# Substitution by substitution: an antibody Fv against Immunity protein 50

The target is Immunity protein 50 of a polymorphic toxin system from Burkholderiaceae.

Target sequence: MLAKWNKFHDWYLDRLTLGPNEEPRELILGLYRGNERVDVTFEGVTCFNLEHLGLLNIVYGIKIIEEVDKNYEVVIASLNKGERLSMRKGATVAFMYSSLGAELAIEFDSLRIESV

Starting Fv, with heavy (HC) and light (LC) chains each numbered sequentially: VH: EVQLLESGGGLVQPGGSLRLSCAASGFTFSNYRMSWVRQAPGKGLEWVSSISHSGGTIYYADSVKGRFTISRDNSKNTLYLQMNSLRAEDTAVYYCARGGSKSSYYNLGLQVWGQGTTVTVSS VL: QAVLTQPASLSASPGASASLTCTLRSGLVVEYVPIYWYQQKPGSPPQYLLRYLSETNKQQGSGVPSRFSGSKDASANAGILLISGLQSEDEADYYCMISRSGKWVFGGGTKLTVL

Co-folded model of the target and the binder:
Amino acid sequence: MLAKWNKFHDWYLDRLTLGPNEEPRELILGLYRGNERVDVTFEGVTCFNLEHLGLLNIVYGIKIIEEVDKNYEVVIASLNKGERLSMRKGATVAFMYSSLGAELAIEFDSLRIESV
Amino acid sequence: EVQLLESGGGLVQPGGSLRLSCAASGFTFSNYRMSWVRQAPGKGLEWVSSISHSGGTIYYADSVKGRFTISRDNSKNTLYLQMNSLRAEDTAVYYCARGGSKSSYYNLGLQVWGQGTTVTVSS
Amino acid sequence: QAVLTQPASLSASPGASASLTCTLRSGLVVEYVPIYWYQQKPGSPPQYLLRYLSETNKQQGSGVPSRFSGSKDASANAGILLISGLQSEDEADYYCMISRSGKWVFGGGTKLTVL
Repeated sequence: MLAKWNKFHDWYLDRLTLGPNEEPRELILGLYRGNERVDVTFEGVTCFNLEHLGLLNIVYGIKIIEEVDKNYEVVIASLNKGERLSMRKGATVAFMYSSLGAELAIEFDSLRIESV
Repeated sequence: EVQLLESGGGLVQPGGSLRLSCAASGFTFSNYRMSWVRQAPGKGLEWVSSISHSGGTIYYADSVKGRFTISRDNSKNTLYLQMNSLRAEDTAVYYCARGGSKSSYYNLGLQVWGQGTTVTVSS
Repeated sequence: QAVLTQPASLSASPGASASLTCTLRSGLVVEYVPIYWYQQKPGSPPQYLLRYLSETNKQQGSGVPSRFSGSKDASANAGILLISGLQSEDEADYYCMISRSGKWVFGGGTKLTVL
């Protein structure tokens, strides 16, 4: 349940892992806050666009983007800058908003969260 | 009306081969992703394989990879499943299912199903 | 651990409601996964009922009565198929499905008995 992590508000991003270099692809975000660390894995990634990655990255939130959201068109435009190697569409789109640094638009099939 | 009709099932010995066909009508076949789903007697649904509208992207369940080949002929509105090295556990009703169109933004799942064709693998 | 877990059976009375659950494997997050629902009657192929991601991203199957609806219980990590105003023809097997890494995954199914 995402409420346990408050949609990662004020969590720090310090690890990114992409792979494998074949379908299905994954993107893993390493997030921490204090002594707590999780891996957020986007499974079945079909497209993403990552901007503004810095030396310090602070998450404001991670949100599913739907047609009713006022930011929908902007997020889809950002996503469409990403490389597409697959002929299929993913199941959903999410956006990671940041207080500082990295912002991510990503299309994927499912999401996994694991405490480390 | 949209219809999918499977054929080619039958009785075959282990190690044998069969080719299933799925005839599509009532829609523009070449616009749609297609799948095979099977159901063993008294058991649940098991996804087998999927193919994109153009045939350019193909997925298989691990249980059939290397033995089964999905294909399509868009000029004949027909989906195929070539099944080689058949095993007893491949015994099932095989359904043809239509996925989303190539223009769909969202992954729409499997919304149209055929009546199924029965494959029995028995020594 | 199975990717999707459904109870094997459920009974409910005509006119009542039935709530069919589809629980995702630990680690998967139900809020980020569209859940697809299917009905299958004996001797017949499955029929698509609906897809549910959220209240603003859902789709009812063509001709499927509005008494069938989807929802989610985030605390249980589960998708839910709600059938209100149960009728005798609702007696069937019900399957959930998700897309996982480009592949379809079905739950084991729930046999709904309407008594």

All structures and binding changes here are computed predictions, not laboratory measurements.

## 1. LC V29F

Does LC V29F reduce the binder's predicted affinity?

Prediction: Yes, it reduces it sharply.

LC V29 pairs its backbone with target L111 and rests against target L111 and I113. Phenylalanine cannot be placed with confidence, perhaps because its ring is too bulky for this close pairing. The starting design remains the template, the best design so far.

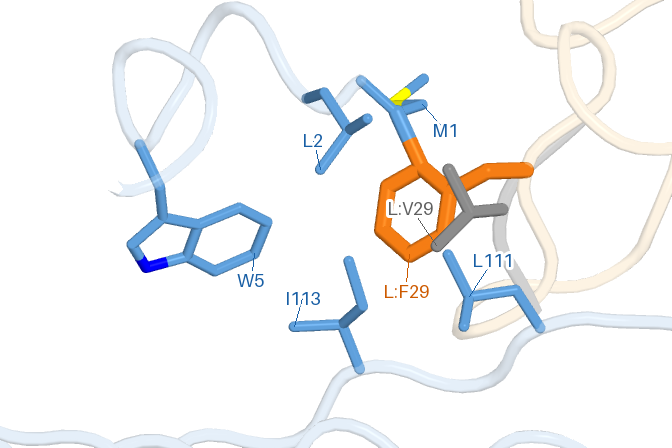
LC V29F near target L111 and I113, with the old side chain gray, the new one orange and target residues blue. In every panel, a dashed line is a polar contact in that particular model; the text goes by what most predictions agree on, which may be fewer bonds.

## 2. LC L28V

Is LC L28V modelled as a stronger binder than the template, or a weaker one?

Prediction: A weaker one.

LC L28 only grazes target E43, S110, L111 and R112, and valine's position is uncertain, so contacts do not explain the loss. Leucine stays.

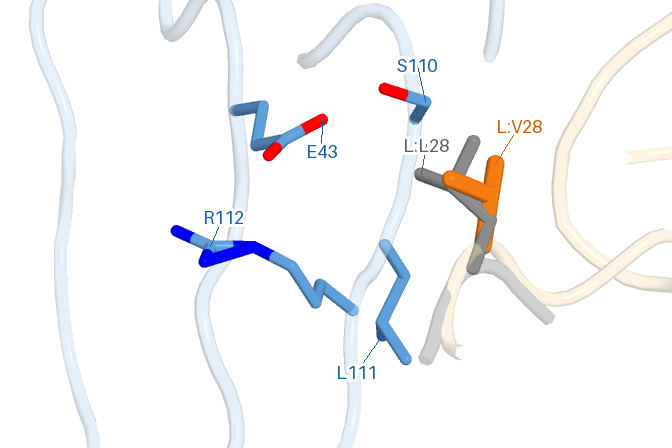
LC L28V with target E43, S110, L111 and R112.

## 3. LC G102S

Is LC G102S beneficial, detrimental or neutral?

Prediction: Detrimental.

The backbone of LC G102 hydrogen-bonds to target D109, whereas serine has no reliable placement. This spot may need glycine's small size or backbone freedom. The template keeps glycine.

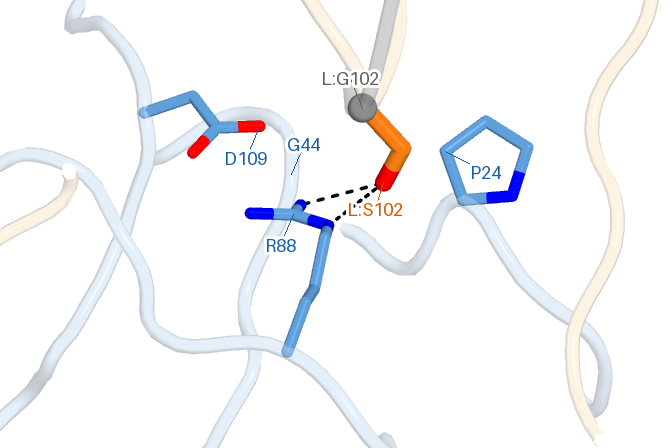
LC G102S with target P24, G44, R88 and D109.

## 4. LC S99K

Does LC S99K impair predicted binding?

Prediction: No, it improves binding.

Serine scarcely reaches target D109 and S110. Lysine lies against D109, and HC S104 gains a backbone hydrogen bond to target K89. The fuller contact may outweigh repulsion from nearby target R88. This variant becomes the template.

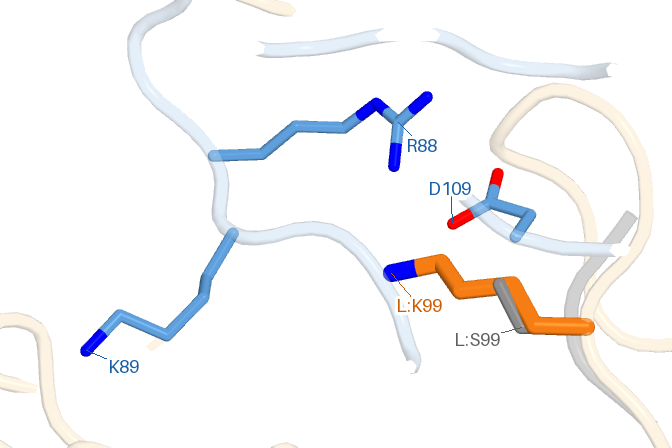
LC S99K with target R88, K89 and D109.

## 5. LC Y32F

Could LC Y32F give the binder a tighter modelled hold?

Prediction: Yes, a tighter hold.

LC Y32 sits among target L2, I62, I64, F108 and L111, hydrogen-bonding to the I62 backbone. Phenylalanine gives up that bond but keeps those neighbours and adds target K63 and A94. This hydrophobic pocket seems to prefer a ring without a hydroxyl. The substitution carries forward.

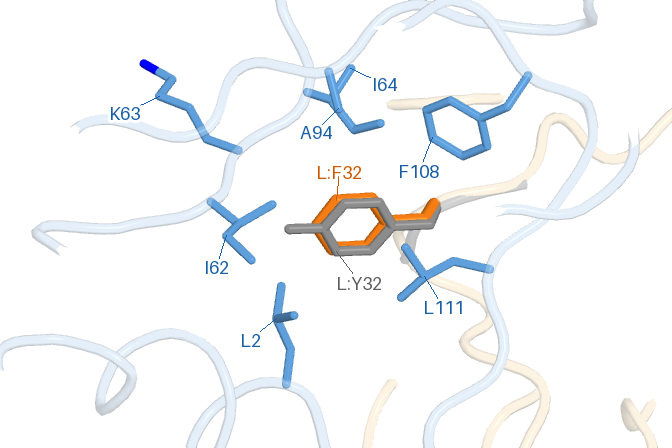
LC Y32F with target L2, I62, I64, A94 and F108.

## 6. HC S52D + HC Y105R

Does HC S52D + HC Y105R gain or lose predicted affinity?

Prediction: It gains affinity.

HC Y105 leans on target I76 and V93. Arginine instead forms a salt bridge with target E67 and a hydrogen bond with target Y72. At HC 52, aspartate has less contact with target M87 than serine does. The new polar bonds may help, but neither substitution is tested alone. Both enter the template.

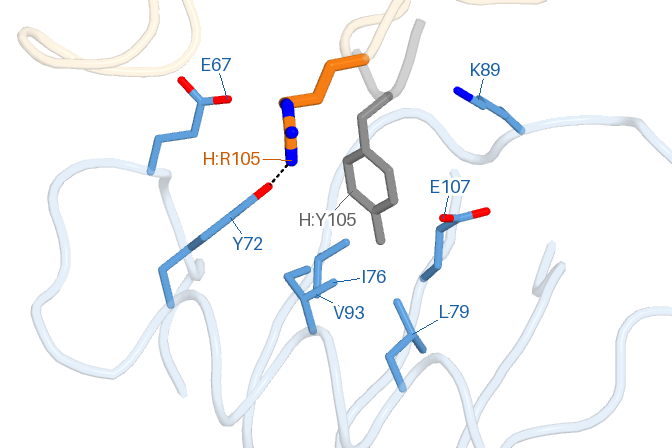
HC Y105R with target E67, Y72, I76 and V93.

## 7. LC K99L

Does LC K99L reduce the computed affinity?

Prediction: No, it raises it.

Leucine keeps the contact with target D109, adds target A91 and removes a positive charge beside target R88. Uncharged bulk apparently suits this site better than either lysine or serine. Elsewhere, HC R105 switches its salt bridge from target E67 to E107. Leucine carries forward.

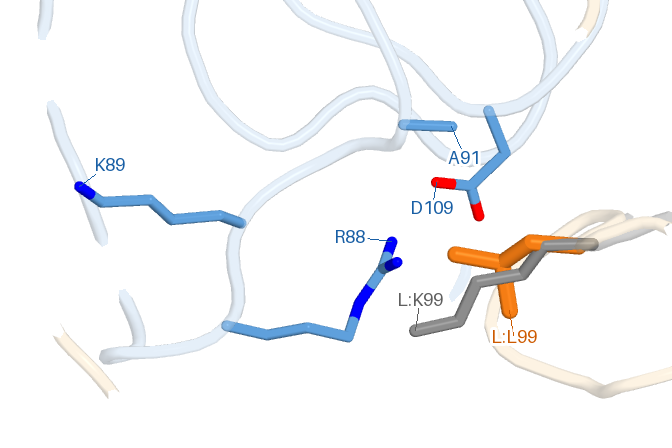
LC K99L with target R88, A91 and D109.

## 8. HC R33D + LC V33I

Is HC R33D + LC V33I expected to be a stronger or weaker binder than the template?

Prediction: A stronger binder.

LC V33 only brushes target D109 and S110, while the larger isoleucine settles against S110. HC 33 stays at the fringe of target R88, where aspartate may be a better charge match than arginine. HC T57 also gains a hydrogen bond to target S86. Either substitution could be responsible, and both are kept.

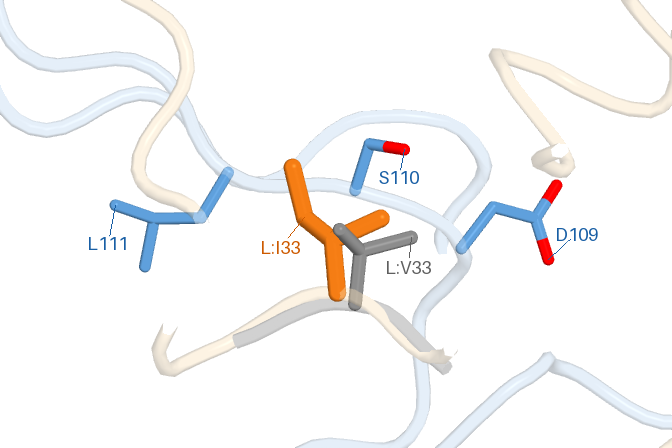
LC V33I with target D109, S110 and L111.

## 9. LC F32H

Which label fits LC F32H: beneficial, detrimental or neutral?

Prediction: Detrimental.

Histidine still meets target L2, I62, I64 and L111 but loses K63, A94 and F108. A smaller, more polar ring probably fills this hydrophobic pocket less well. Phenylalanine stays.

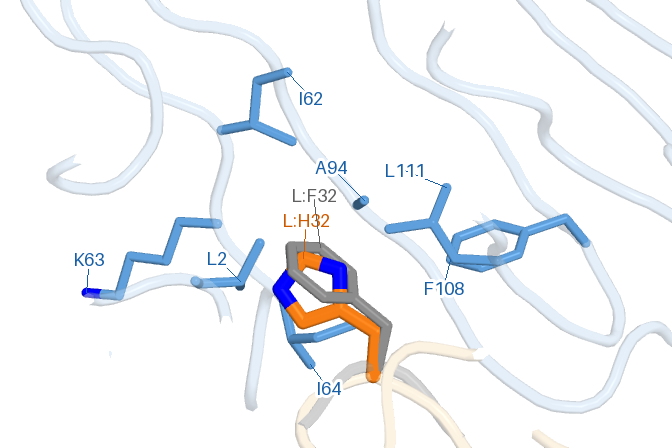
LC F32H with target I62, K63, I64, A94 and F108.

## 10. LC F32V + LC L99S

Does LC F32V + LC L99S impair modelled binding?

Prediction: Yes, binding is severely impaired.

Valine reaches target I64, F108 and L111 but loses L2, I62, K63 and A94. Serine hydrogen-bonds to target D109 but lacks leucine's contact with A91 and backbone bond to S110. Both sites look underfilled, though their shares of the loss are unknown. The template stands.

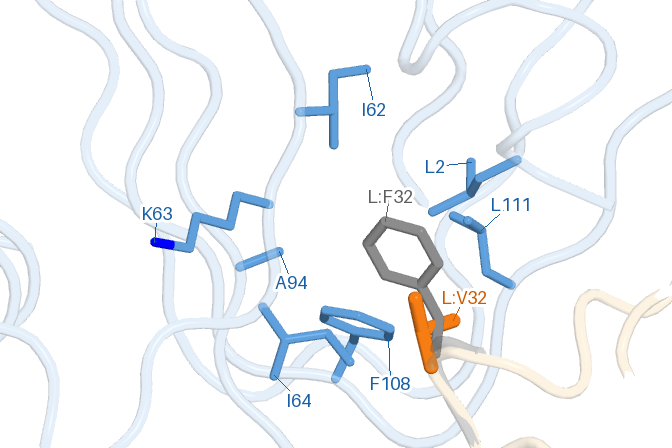
LC F32V with target L2, I64, F108 and L111.

## 11. HC Y59L + LC S101H

Could HC Y59L + LC S101H tighten the predicted hold?

Prediction: No, the hold stays similar.

Leucine loses the tyrosine's hydrogen bonds to target E23 and R88. Histidine keeps target P24 and adds E26 and E43, but drops the backbone bond to target D109. Gains and losses may cancel, or both may be small. Neither substitution is kept.

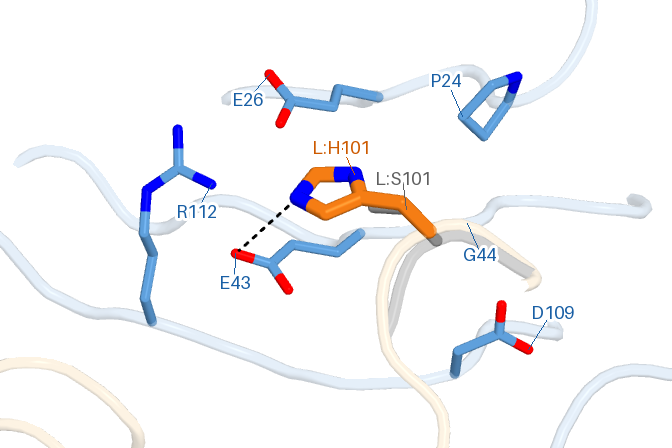
LC S101H with target P24, E26, E43 and D109.

## 12. LC S54N + LC R100L

Does LC S54N + LC R100L gain or lose computed affinity?

Prediction: Neither; affinity is about the same.

Asparagine preserves serine's hydrogen bond to target E66. Leucine gives up arginine's salt bridge with target E43 but also removes a like charge near target R112, possibly an even trade. The template is unchanged.

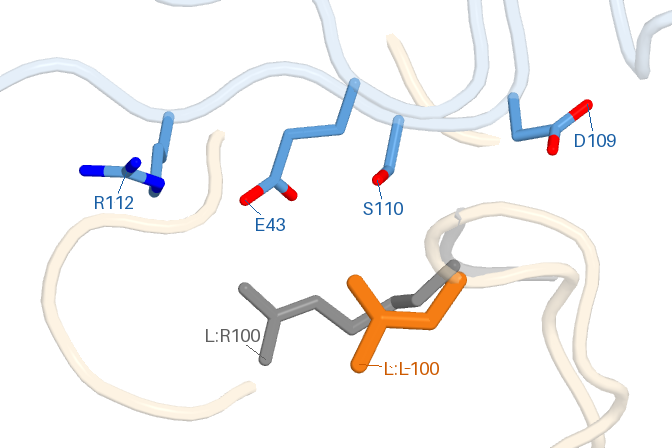
LC R100L with target E43, S110 and R112.

## 13. LC S54L + LC L99R

Does LC S54L + LC L99R reduce the expected affinity?

Prediction: Yes, it reduces it.

Leucine at LC 54 touches target I64 and E66 but cannot supply serine's hydrogen bond to E66. Arginine forms a salt bridge with target D109, yet loses target A91 and returns positive charge beside target R88. Either change could be costly, and neither is kept.

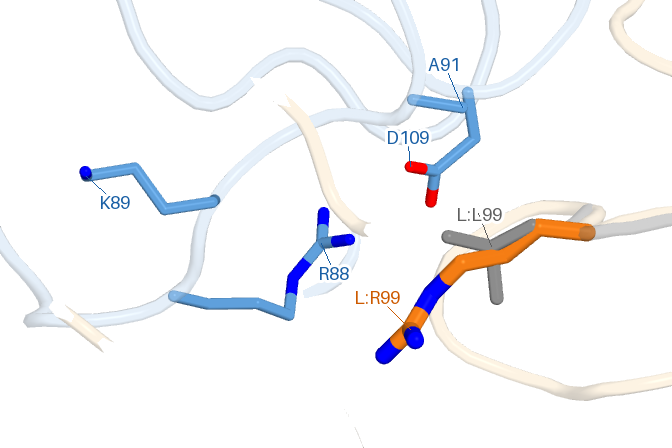
LC L99R with target R88, A91 and D109.

## 14. HC D52T

Is HC D52T modelled as a stronger or weaker binder than the template?

Prediction: Neither; it binds about equally.

Threonine sits against target M87 and R88, which aspartate only skims, while HC T57 loses its hydrogen bond to target S86. The closer contact brings no clear benefit, so aspartate stays.

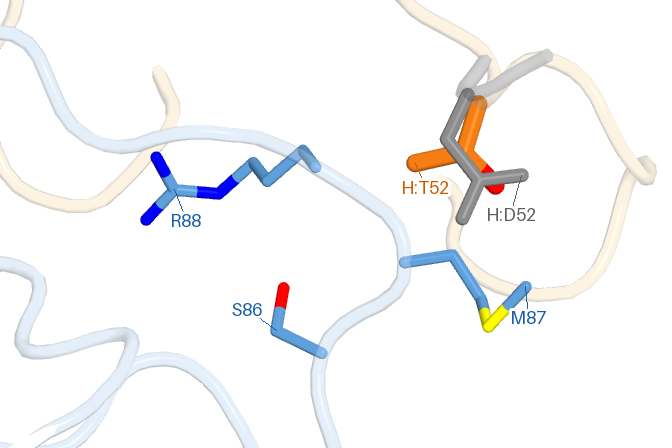
HC D52T with target S86, M87 and R88.

## 15. LC G27Y + LC S101N

Is LC G27Y + LC S101N beneficial, detrimental or neutral?

Prediction: Neutral.

Tyrosine keeps glycine's backbone pairing with target I113 and adds contact with target R112. Asparagine retains serine's contacts and adds hydrogen bonds to target E26 and the G44 backbone. Such bonds may merely replace bonds to water, and HC R105 meanwhile trades target Y72 and I76 for E107. The template stands.

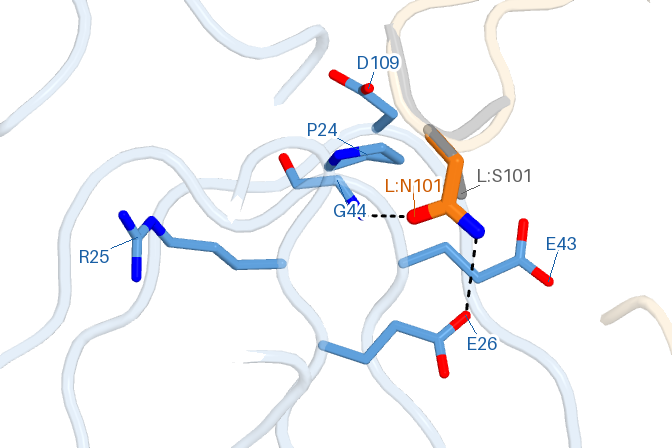
LC S101N with target P24, E26, G44 and D109.

## The best design

The best design is variant 8, predicted to bind far better than the start. It carries HC R33D + HC S52D + HC Y105R and LC Y32F + LC V33I + LC S99L.

Final sequence: VH: EVQLLESGGGLVQPGGSLRLSCAASGFTFSNYDMSWVRQAPGKGLEWVSSIDHSGGTIYYADSVKGRFTISRDNSKNTLYLQMNSLRAEDTAVYYCARGGSKSSRYNLGLQVWGQGTTVTVSS VL: QAVLTQPASLSASPGASASLTCTLRSGLVVEFIPIYWYQQKPGSPPQYLLRYLSETNKQQGSGVPSRFSGSKDASANAGILLISGLQSEDEADYYCMILRSGKWVFGGGTKLTVL

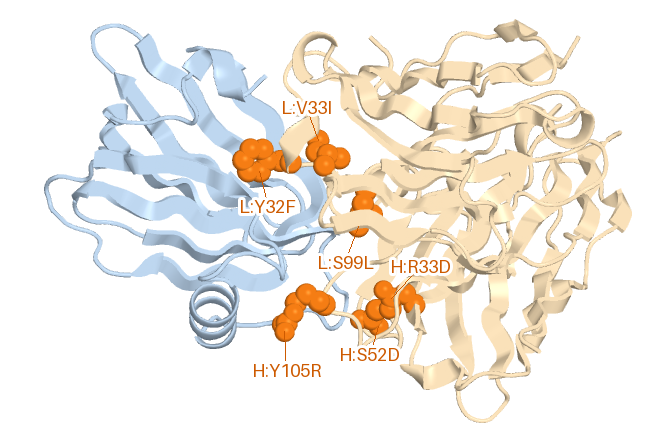
The final complex, with the target pale blue, the binder pale orange and side chains that differ from the start as orange spheres.

## What this target wants from a binder

The predictions favor well-fitted nonpolar side chains at LC 32 and LC 99. In the pocket around target I62, I64, F108 and L111, phenylalanine at LC 32 outranks tyrosine and histidine. Beside target A91 and D109, leucine does best of the residues tried at LC 99.

They also favor keeping LC L28, LC V29 and LC G102, the latter two making backbone hydrogen bonds to target L111 and D109. HC D33, HC D52, HC R105 and LC I33 belong to favorable pairs, with no individual credit established. A hydrogen-bonding side chain at LC 54, facing target E66, seems prudent.

The predictions argue against aromatic bulk at LC 29, small or polar residues at LC 32, and positive charge in place of leucine at LC 99. Extra contacts at LC 27, LC 101 and HC 52 bring no clear predicted gain in the variants tried.